Engineer: How does a small helical binder cover exposed hydrophobic side chains while satisfying the backbone polar groups and lysines beside them? That is the problem at this site on a bacterial 8-oxo-dGTP diphosphatase.

The target is: MIAVTAAVILHDGKVLIAQRALDKKLAGKWEFPGGKIEPGETPEACLIREIQEELGVIIEVERFFTETEYHYDTESIKLLAYIARWIDGDFQLAAHSQIQWVTPSELVGYDFAPADVPIVKKLFLTPFPISIKKPSNH

The starting minibinder is: SESYDYFADYIYQVLQSVLAEALENGKSYEEMREELEKRGEEVISEVSDPKARAAAEKVLELFLEALEEFAQ

Here is the predicted structure of the unmutated complex.
């Protein structure tokens, strides 16, 4: 089983999602960015390194969010997701075709890689700091 | 249009408030699910535009699926 990290990066009530490059497995699917944990590396250190490499920014890892397993035909992954905050830098995409900052309600409109779907579901149950205002029906 | 996204965000926030109150009050999974479904359907019933209603329904559906996976 391969240990992989995912960053749930929060900023101003939105979460960052990234679209997989067209030349990769599951091309065009959306994911929470991250990568494989290297020998001797903590999951938090892995996330900081991977996000710097893939997106060019500095994050602060706040806490463990969720763990899920996904079973492909020939291999299984253990996906370790962490809540993180964007603290510095400008985004420079090196591994993804695009990124989007989305509210939790907007997540329903994106086609996620299967391994990431449990993270989406748990995010739906996680409160974010945004105001409640009933829309006008005029 | 932008109003359709607003309804999806509105129902999401309503469901979050219902969930938070239910957890604070120690409600069972089945009680929480029933309250979320009832409140979500009430909000959806107020949406006249079919596209906005479909978006709100998708939010409720995913919220209930998430509850089933993570809350029981």
């Amino acid at each position: 089983m391969i240990a992989v990290t995912a960053a749930v990066i929060l900023h101003d009530g939105k979460v960052l999602i990234a679209q997989r490059a067209l030349d990769k497995k599951l091309a065009g699917k959306w994911e929470f960015p991250g990568g494989k944990i290297e020998p001797g590396e903590t999951p938090e250190a892995c996330l900081i390194r991977e996000i710097q490499e893939e997106l060019g920014v500095i994050i602060e890892v706040e806490r463990f969010f969720t763990e899920t397993e996904y079973h492909y035909d020939t291999e299984s992954i253990k996906l370790l997701a962490y809540i993180a905050r964007w603290i510095d830098g400008d985004f420079q995409l090196a591994a993804h075709s695009q990124i989007q900052w989305v509210t939790p309600s907007e997540l329903v409109g994106y086609d996620f890689a299967p391994a990431d779907v449990p993270i989406v579901k748990k995010l739906f149950l996680t409160p974010f700091p945004i105001s409640i205002k009933k829309p006008s029906n005029h | 249009s932008e109003s359709y996204d607003y309804f999806a965000d509105y129902i999401y926030q309503v469901l979050q408030s219902v969930l938070a109150e239910a957890l604070e009050n120690g409600k069972s999974y089945e009680e929480m699910r029933e309250e979320l479904e009832k409140r979500g359907e009430e909000v959806i019933s107020e949406v006249s535009d079919p596209k906005a209603r479909a978006a709100a329904e998708k939010v409720l559906e995913l919220f209930l699926e998430a509850l089933e996976e993570f809350a029981q």

Analyst: Every structure and outcome here comes from prediction, not measurement. The binder has 72 residues, so any higher number belongs to the target. From the binder's first helix, D9 hydrogen-bonds to S105, Y12 and Q16 bond to the backbone of F124 and T126, and L19 meets L125. Its third helix lies across V108, K121, F124 and L125.

Engineer: Round 1 makes two replacements, Y12H and L62F. Besides its backbone bonds, Y12 touches P104, S105 and F124, while L62 touches V108, K121 and F124. What do they do to the interaction?

Analyst: They are predicted to tighten it, so this variant becomes the incumbent, the design that further replacements build on. H12 keeps the packing and the F124 bond, and bonds to the S105 backbone instead of T126. F62 additionally reaches V120. Its larger ring may fill the hydrophobic patch better, but neither replacement can take sole credit.

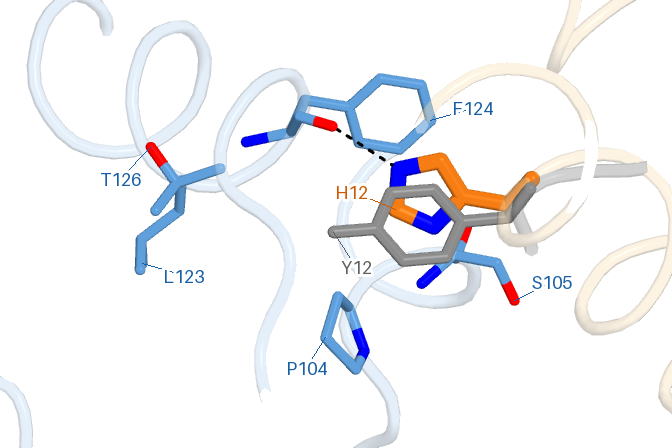
Y12H, with the old side chain gray, the new one orange, and target residues including P104, S105 and F124 blue. The close-ups each come from a single predicted structure, whose polar contacts are dashed; the text goes by what most predictions agree on, which may be fewer bonds.

Engineer: Round 2 is F7Q, in the first helix, where F7 rests against P135. Does this variant hold on more tightly?

Analyst: Seemingly not; its predicted grip stays similar, and the incumbent remains. Q7 finds no lasting partner, and binder Y6 and Y10 lose contacts around K134 and P135. That suggests the target's C-terminal tail contributes little.

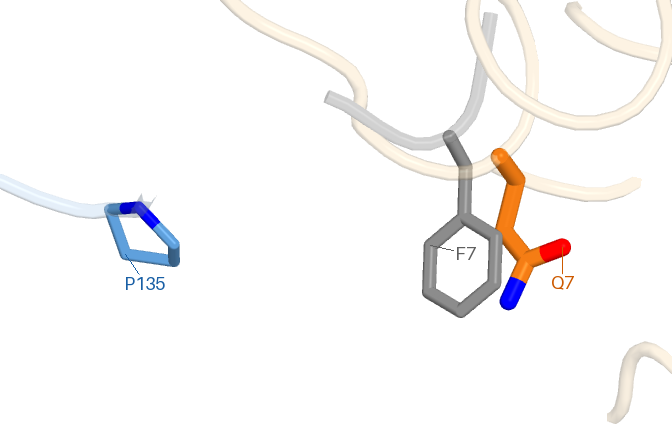
F7Q beside target P135.

Engineer: Round 3 is D9W. D9 hydrogen-bonds to T103 and S105 and touches I132. What is the expected affinity change?

Analyst: None to speak of, so D9 stays. W9 bonds to the K133 backbone and lies along K133 to P135, while binder Y6, F7 and Y10 lose tail contacts. Either the trade is even or these contacts matter little.

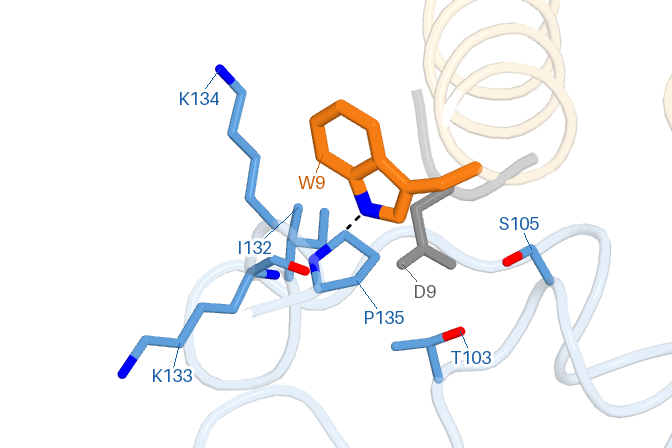
D9W with target T103, S105 and I132 through P135.

Engineer: Round 4 combines D9F, H12I and L67K. D9 bonds to T103 and S105, H12 bonds to the S105 and F124 backbone, and L67 grazes L125 from the third helix. What happens to the interaction?

Analyst: It loosens greatly in the prediction, and the variant is dropped. No reliable binding arrangement emerges, so there are no new contacts to read. Neither phenylalanine nor isoleucine can supply the old side-chain hydrogen bonds, which may contribute, as may the lysine.

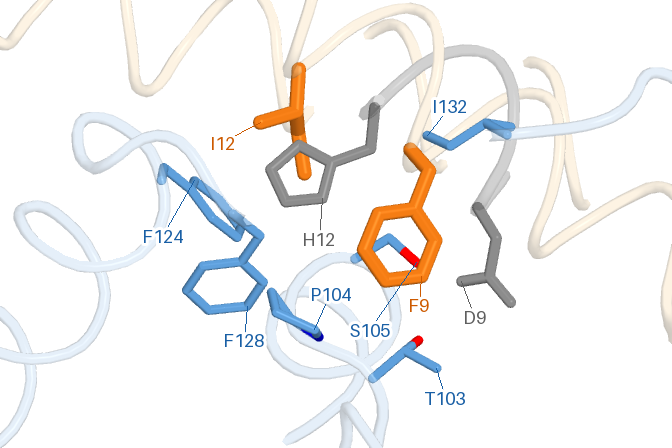
D9F and H12I near target T103, P104, S105 and F124.

Engineer: Round 5 reverses two charges with E2R and K51E. E2 just brushes H138, and K51 has no regular target partner. Is the hold tighter?

Analyst: Apparently not; the modelled grip is much the same, and the incumbent stands. Neither new residue engages the target steadily. Binder F7, Y10 and Q13 shed tail contacts, again suggesting that those are dispensable.

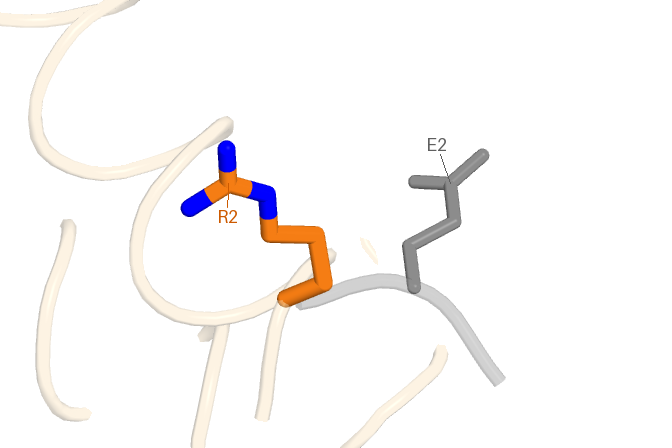
E2R, with the old binder laid onto the new pose and no target residue close enough to draw.

Engineer: Round 6 is Q16Y. Q16 bonds to the backbone of F124 and T126 and leans on P127. How is affinity expected to change?

Analyst: By a large decrease, so Q16 stays. Yet Y16 keeps those bonds and packs along F124 through P127, although binder L19 loses L125. The contacts do not fully explain so large a drop. Perhaps the bulky ring props the first helix away from the target.

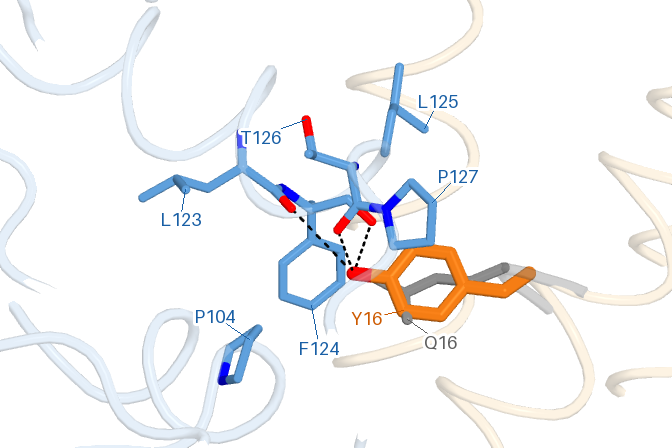
Q16Y beside target P104 and L123 through P127.

Engineer: Round 7 brings F7V, A8Y and F63Y. F7 touches P135, A8 scarcely reaches S105, and F63, in the third helix, sits against F124 and L125. What does this do to the interaction?

Analyst: It is predicted to loosen it severely, and none is kept. The binder cannot be placed with confidence. Tyrosine might crowd position 8 or bury an unpaired hydroxyl at 63, but the effects cannot be separated.

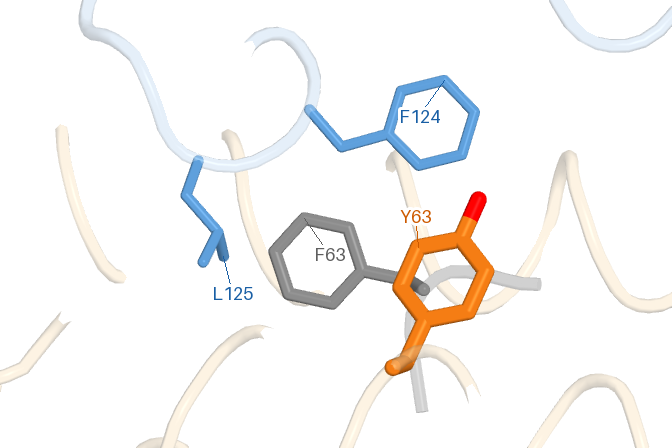
F63Y with target F124 and L125.

Engineer: Round 8 pairs H12Y with L67F. H12 nestles against P104, S105 and F124, bonding to the backbone of the latter two, and L67 grazes L125. Does the variant grip harder?

Analyst: Seemingly not; its computed grip loosens, so the incumbent stays. Y12 keeps the packing and the F124 bond but lacks the S105 bond, while F67 still only grazes L125. Binder D9 loses T103, and L19 loses L125. Histidine may fit better at 12, though F67 could also be responsible.

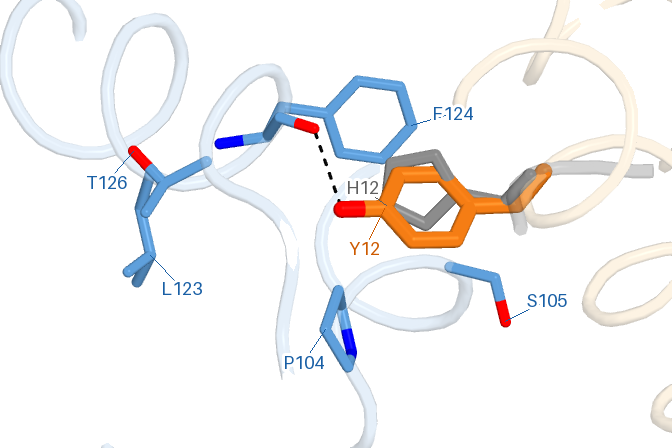
H12Y among target P104, S105, L123, F124 and T126.

Engineer: Round 9 is Y6E, where Y6 lies against K134 and P135. What affinity change is expected?

Analyst: Nothing appreciable, and it is not adopted. E6 retains only the P135 contact, so an aromatic ring facing the tail appears unnecessary.

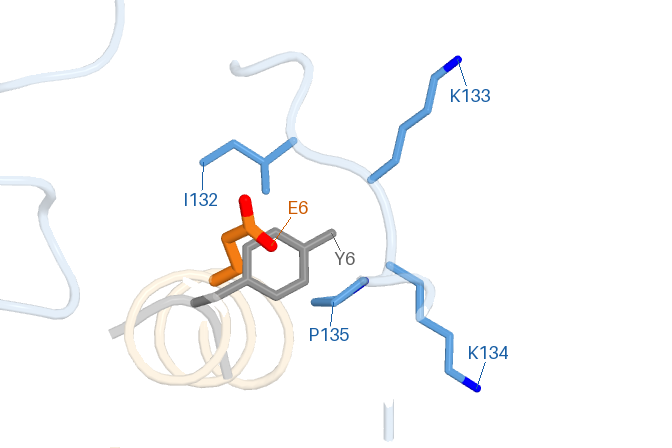
Y6E alongside target I132 through P135.

Engineer: Round 10 has Y10R, F63I and E69Q. Y10 touches K133 through P135, F63 covers F124 and L125, and E69 forms a salt bridge with K121. How does the interaction respond?

Analyst: It loosens sharply in the prediction, leaving the incumbent in place. With no trustworthy complex, any reason is inference: isoleucine offers less hydrophobic surface than phenylalanine, and neutral glutamine cannot form a salt bridge.

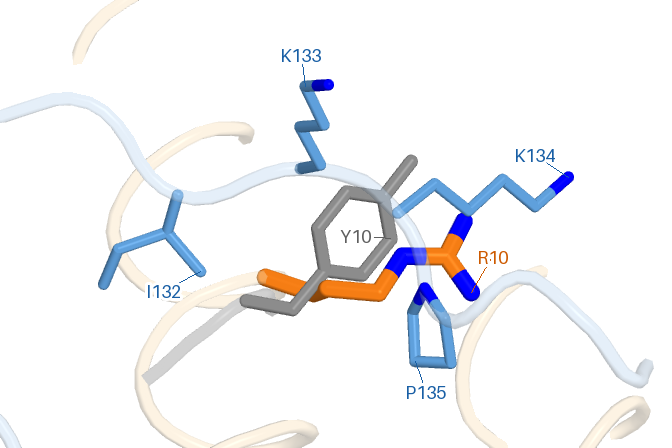
Y10R near target I132 through P135, with the variant laid onto the earlier design's pose.

Engineer: Round 11 is E69D, shortening the third-helix acid that pairs with K121. Does this hold the target more tightly?

Analyst: Seemingly yes, by prediction, and it becomes the incumbent. D69 keeps the salt bridge and now also packs against K121. The shorter side chain may hold the lysine closer, with less flexibility to lose on binding.

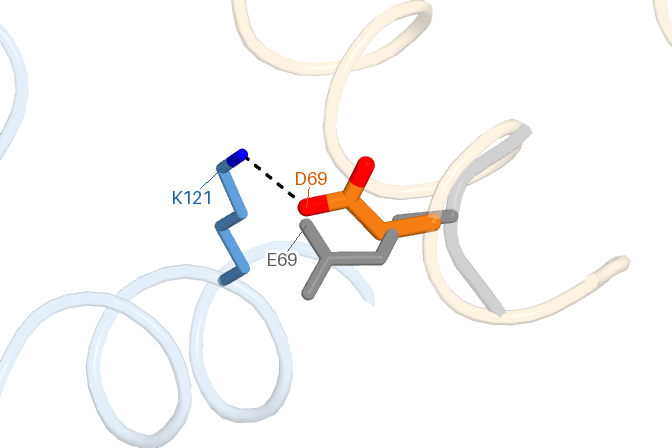
E69D beside target K121.

Engineer: Round 12 makes M32K and K38A in the second helix, where neither residue has a steady target contact. What is the expected change in affinity?

Analyst: None of note, and neither is carried forward. K32 and A38 do not engage the target either, presumably because this helix serves as scaffold.

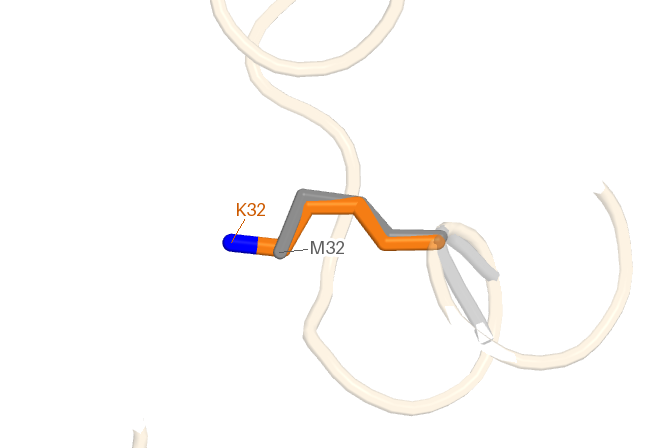
M32K, with the old binder superimposed on the new pose and no target residue within drawing range.

Engineer: Round 13 combines A8E, F62Y and D69K. A8 skims S105, F62 contacts V108, V120, K121 and F124, and D69 pairs with K121. What do they do to the interaction?

Analyst: They are computed to loosen it greatly, and are discarded. No dependable pose results. K69 could repel K121, and the Y62 hydroxyl may suit the hydrophobic patch poorly, but no single cause is isolated.

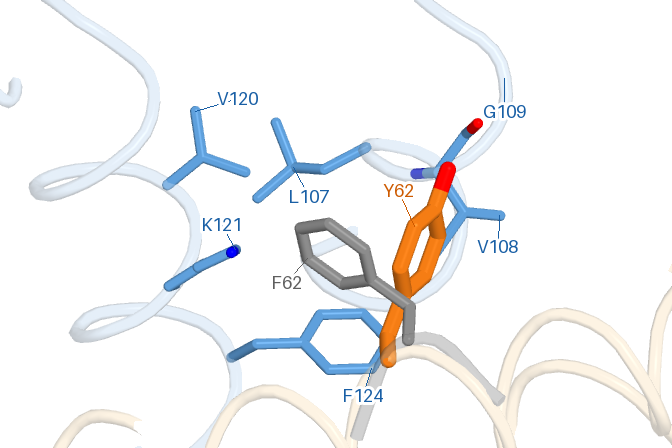
F62Y near target V108, V120, K121 and F124, with the variant laid onto the earlier design's pose.

Engineer: Round 14 tries K51E alone, at a third-helix position without a lasting target contact. Is the grip any tighter?

Analyst: It seems not; the predicted grip stays similar, and K51 remains. E51 also finds no partner, so the charge here probably matters little.

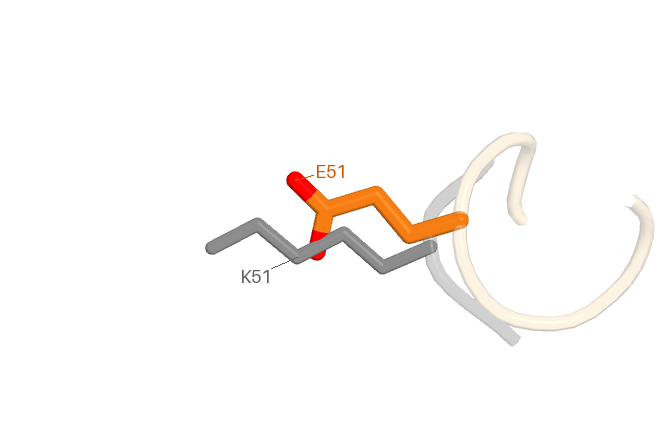
K51E, with no target residue near enough to show.

Engineer: Round 15 tries L67K alone. L67 makes only glancing contact with L125. What should happen to affinity?

Analyst: A decrease is expected, so L67 stays. K67 touches L125 just as lightly, and the contacts offer no explanation. Leucine may support the binder's own packing in a way that a charged side chain cannot.

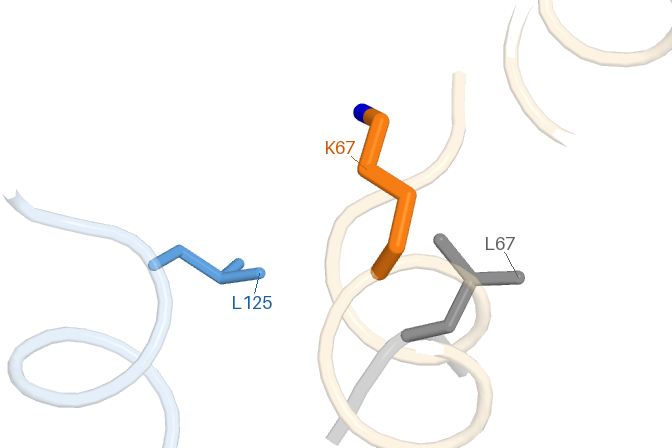
L67K beside target L125.

Engineer: Round 16 changes the first helix with Y4A, D9G and I11L. Y4 and I11 have no steady target partners, while D9 bonds to T103 and S105. What is the effect on the interaction?

Analyst: It is predicted to tighten, and all three enter the incumbent. A4 and L11 stay off the target, G9 gives up the hydrogen bonds and merely skims S105, and binder K58 gains contact with V108. The helices may settle more favorably, but the contacts do not show which replacement helps.

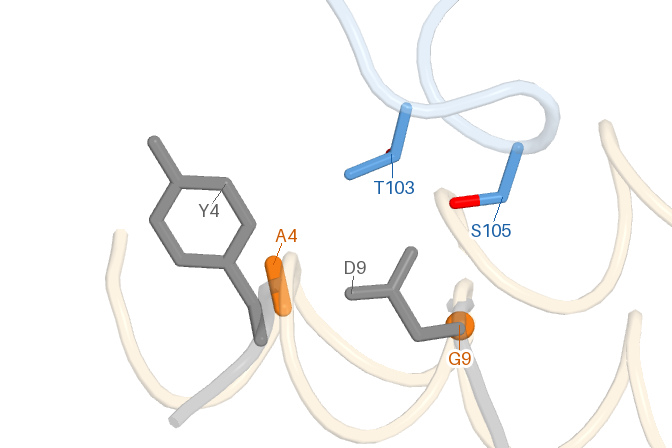
D9G and Y4A with target T103 and S105.

Engineer: Round 17 brings Q16Y, K58I and F62Q. Q16 bonds to the F124 and T126 backbone, K58 touches V108, and F62 spans V108, V120, K121 and F124. Does this variant hold on more tightly?

Analyst: Seemingly not; its modelled grip loosens drastically, and the incumbent stands. Its placement is too uncertain to read contacts from. Q16Y is already unfavorable alone, and a polar glutamine at 62 probably sacrifices hydrophobic packing too.

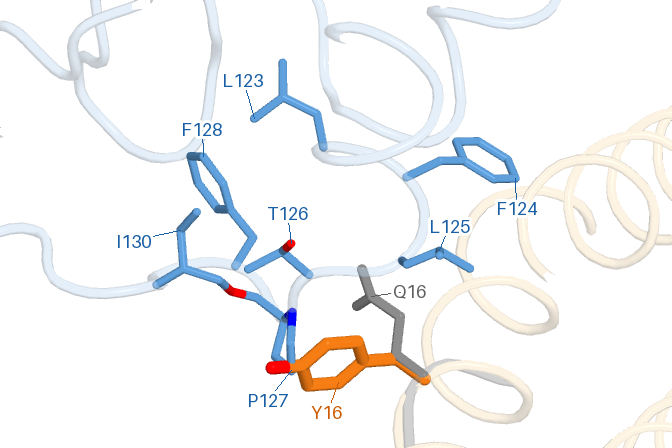
Q16Y near target L123 through F128, with the variant laid onto the earlier design's pose.

Engineer: Round 18 pairs Q16E with L67N. Q16 has those same backbone bonds and touches P127, and L67 grazes L125. What is the expected affinity change?

Analyst: A large decrease, so neither is kept. E16 still touches P127 but loses the backbone bonds, N67 only brushes L125, and binder K58 loses V108. Glutamate lacks glutamine's hydrogen-bond donor, a plausible cause, though N67 may share the blame.

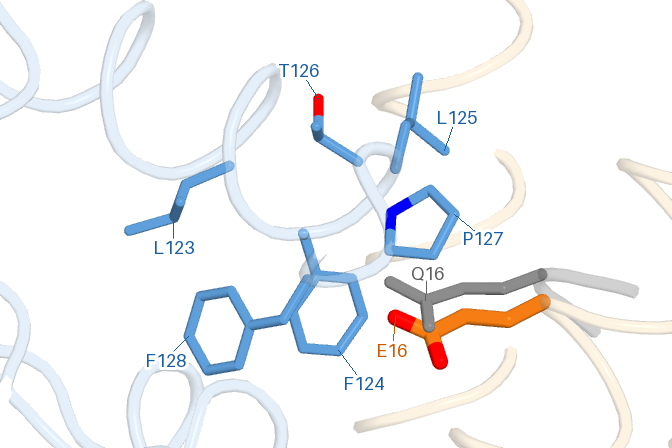
Q16E alongside target L123 through F128.

Engineer: Which design is best overall?

Analyst: The incumbent from round 16, carrying Y4A, D9G, I11L, Y12H, L62F and E69D. It is predicted to bind far better than the start, with a confidently modelled interface.

Its sequence is: SESADYFAGYLHQVLQSVLAEALENGKSYEEMREELEKRGEEVISEVSDPKARAAAEKVLEFFLEALEDFAQ

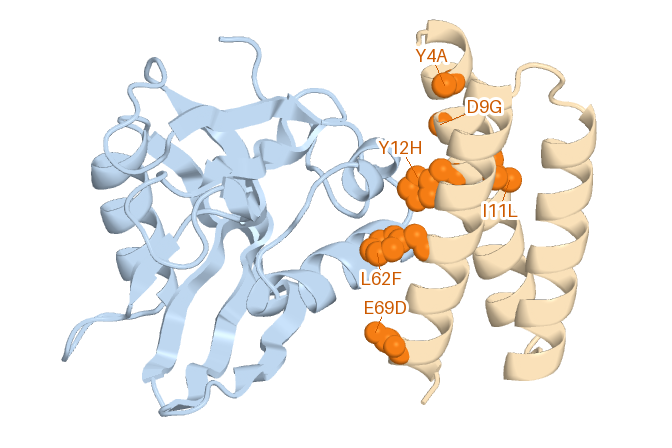
The whole final complex, with the target pale blue, the binder pale orange, and side chains that differ from the start as orange spheres.

Engineer: What does this target want from a binder?

Analyst: The predictions favor hydrophobic cover over target V108, V120, F124 and L125, supplied by binder F62 and F63 with L19, V59, A66 and F70. Around that patch they favor glutamine at 16 for the F124 and T126 backbone, histidine at 12 against P104, S105 and F124, and a short acid at 69 for K121. Leucine is preferred at 67 despite its light contact. Single replacements support the choices at 16, 67 and 69, whereas those at 12, 62 and 63 rest on combined changes.

Contacts with the target's tail, the hydrogen bonds from position 9 and distant charges appear to add little. The predictions argue against tyrosine at 16 and lysine at 67 and, less directly, against an acid at 16, more polar or smaller substitutes for F62 and F63, and losing the negative charge that faces K121.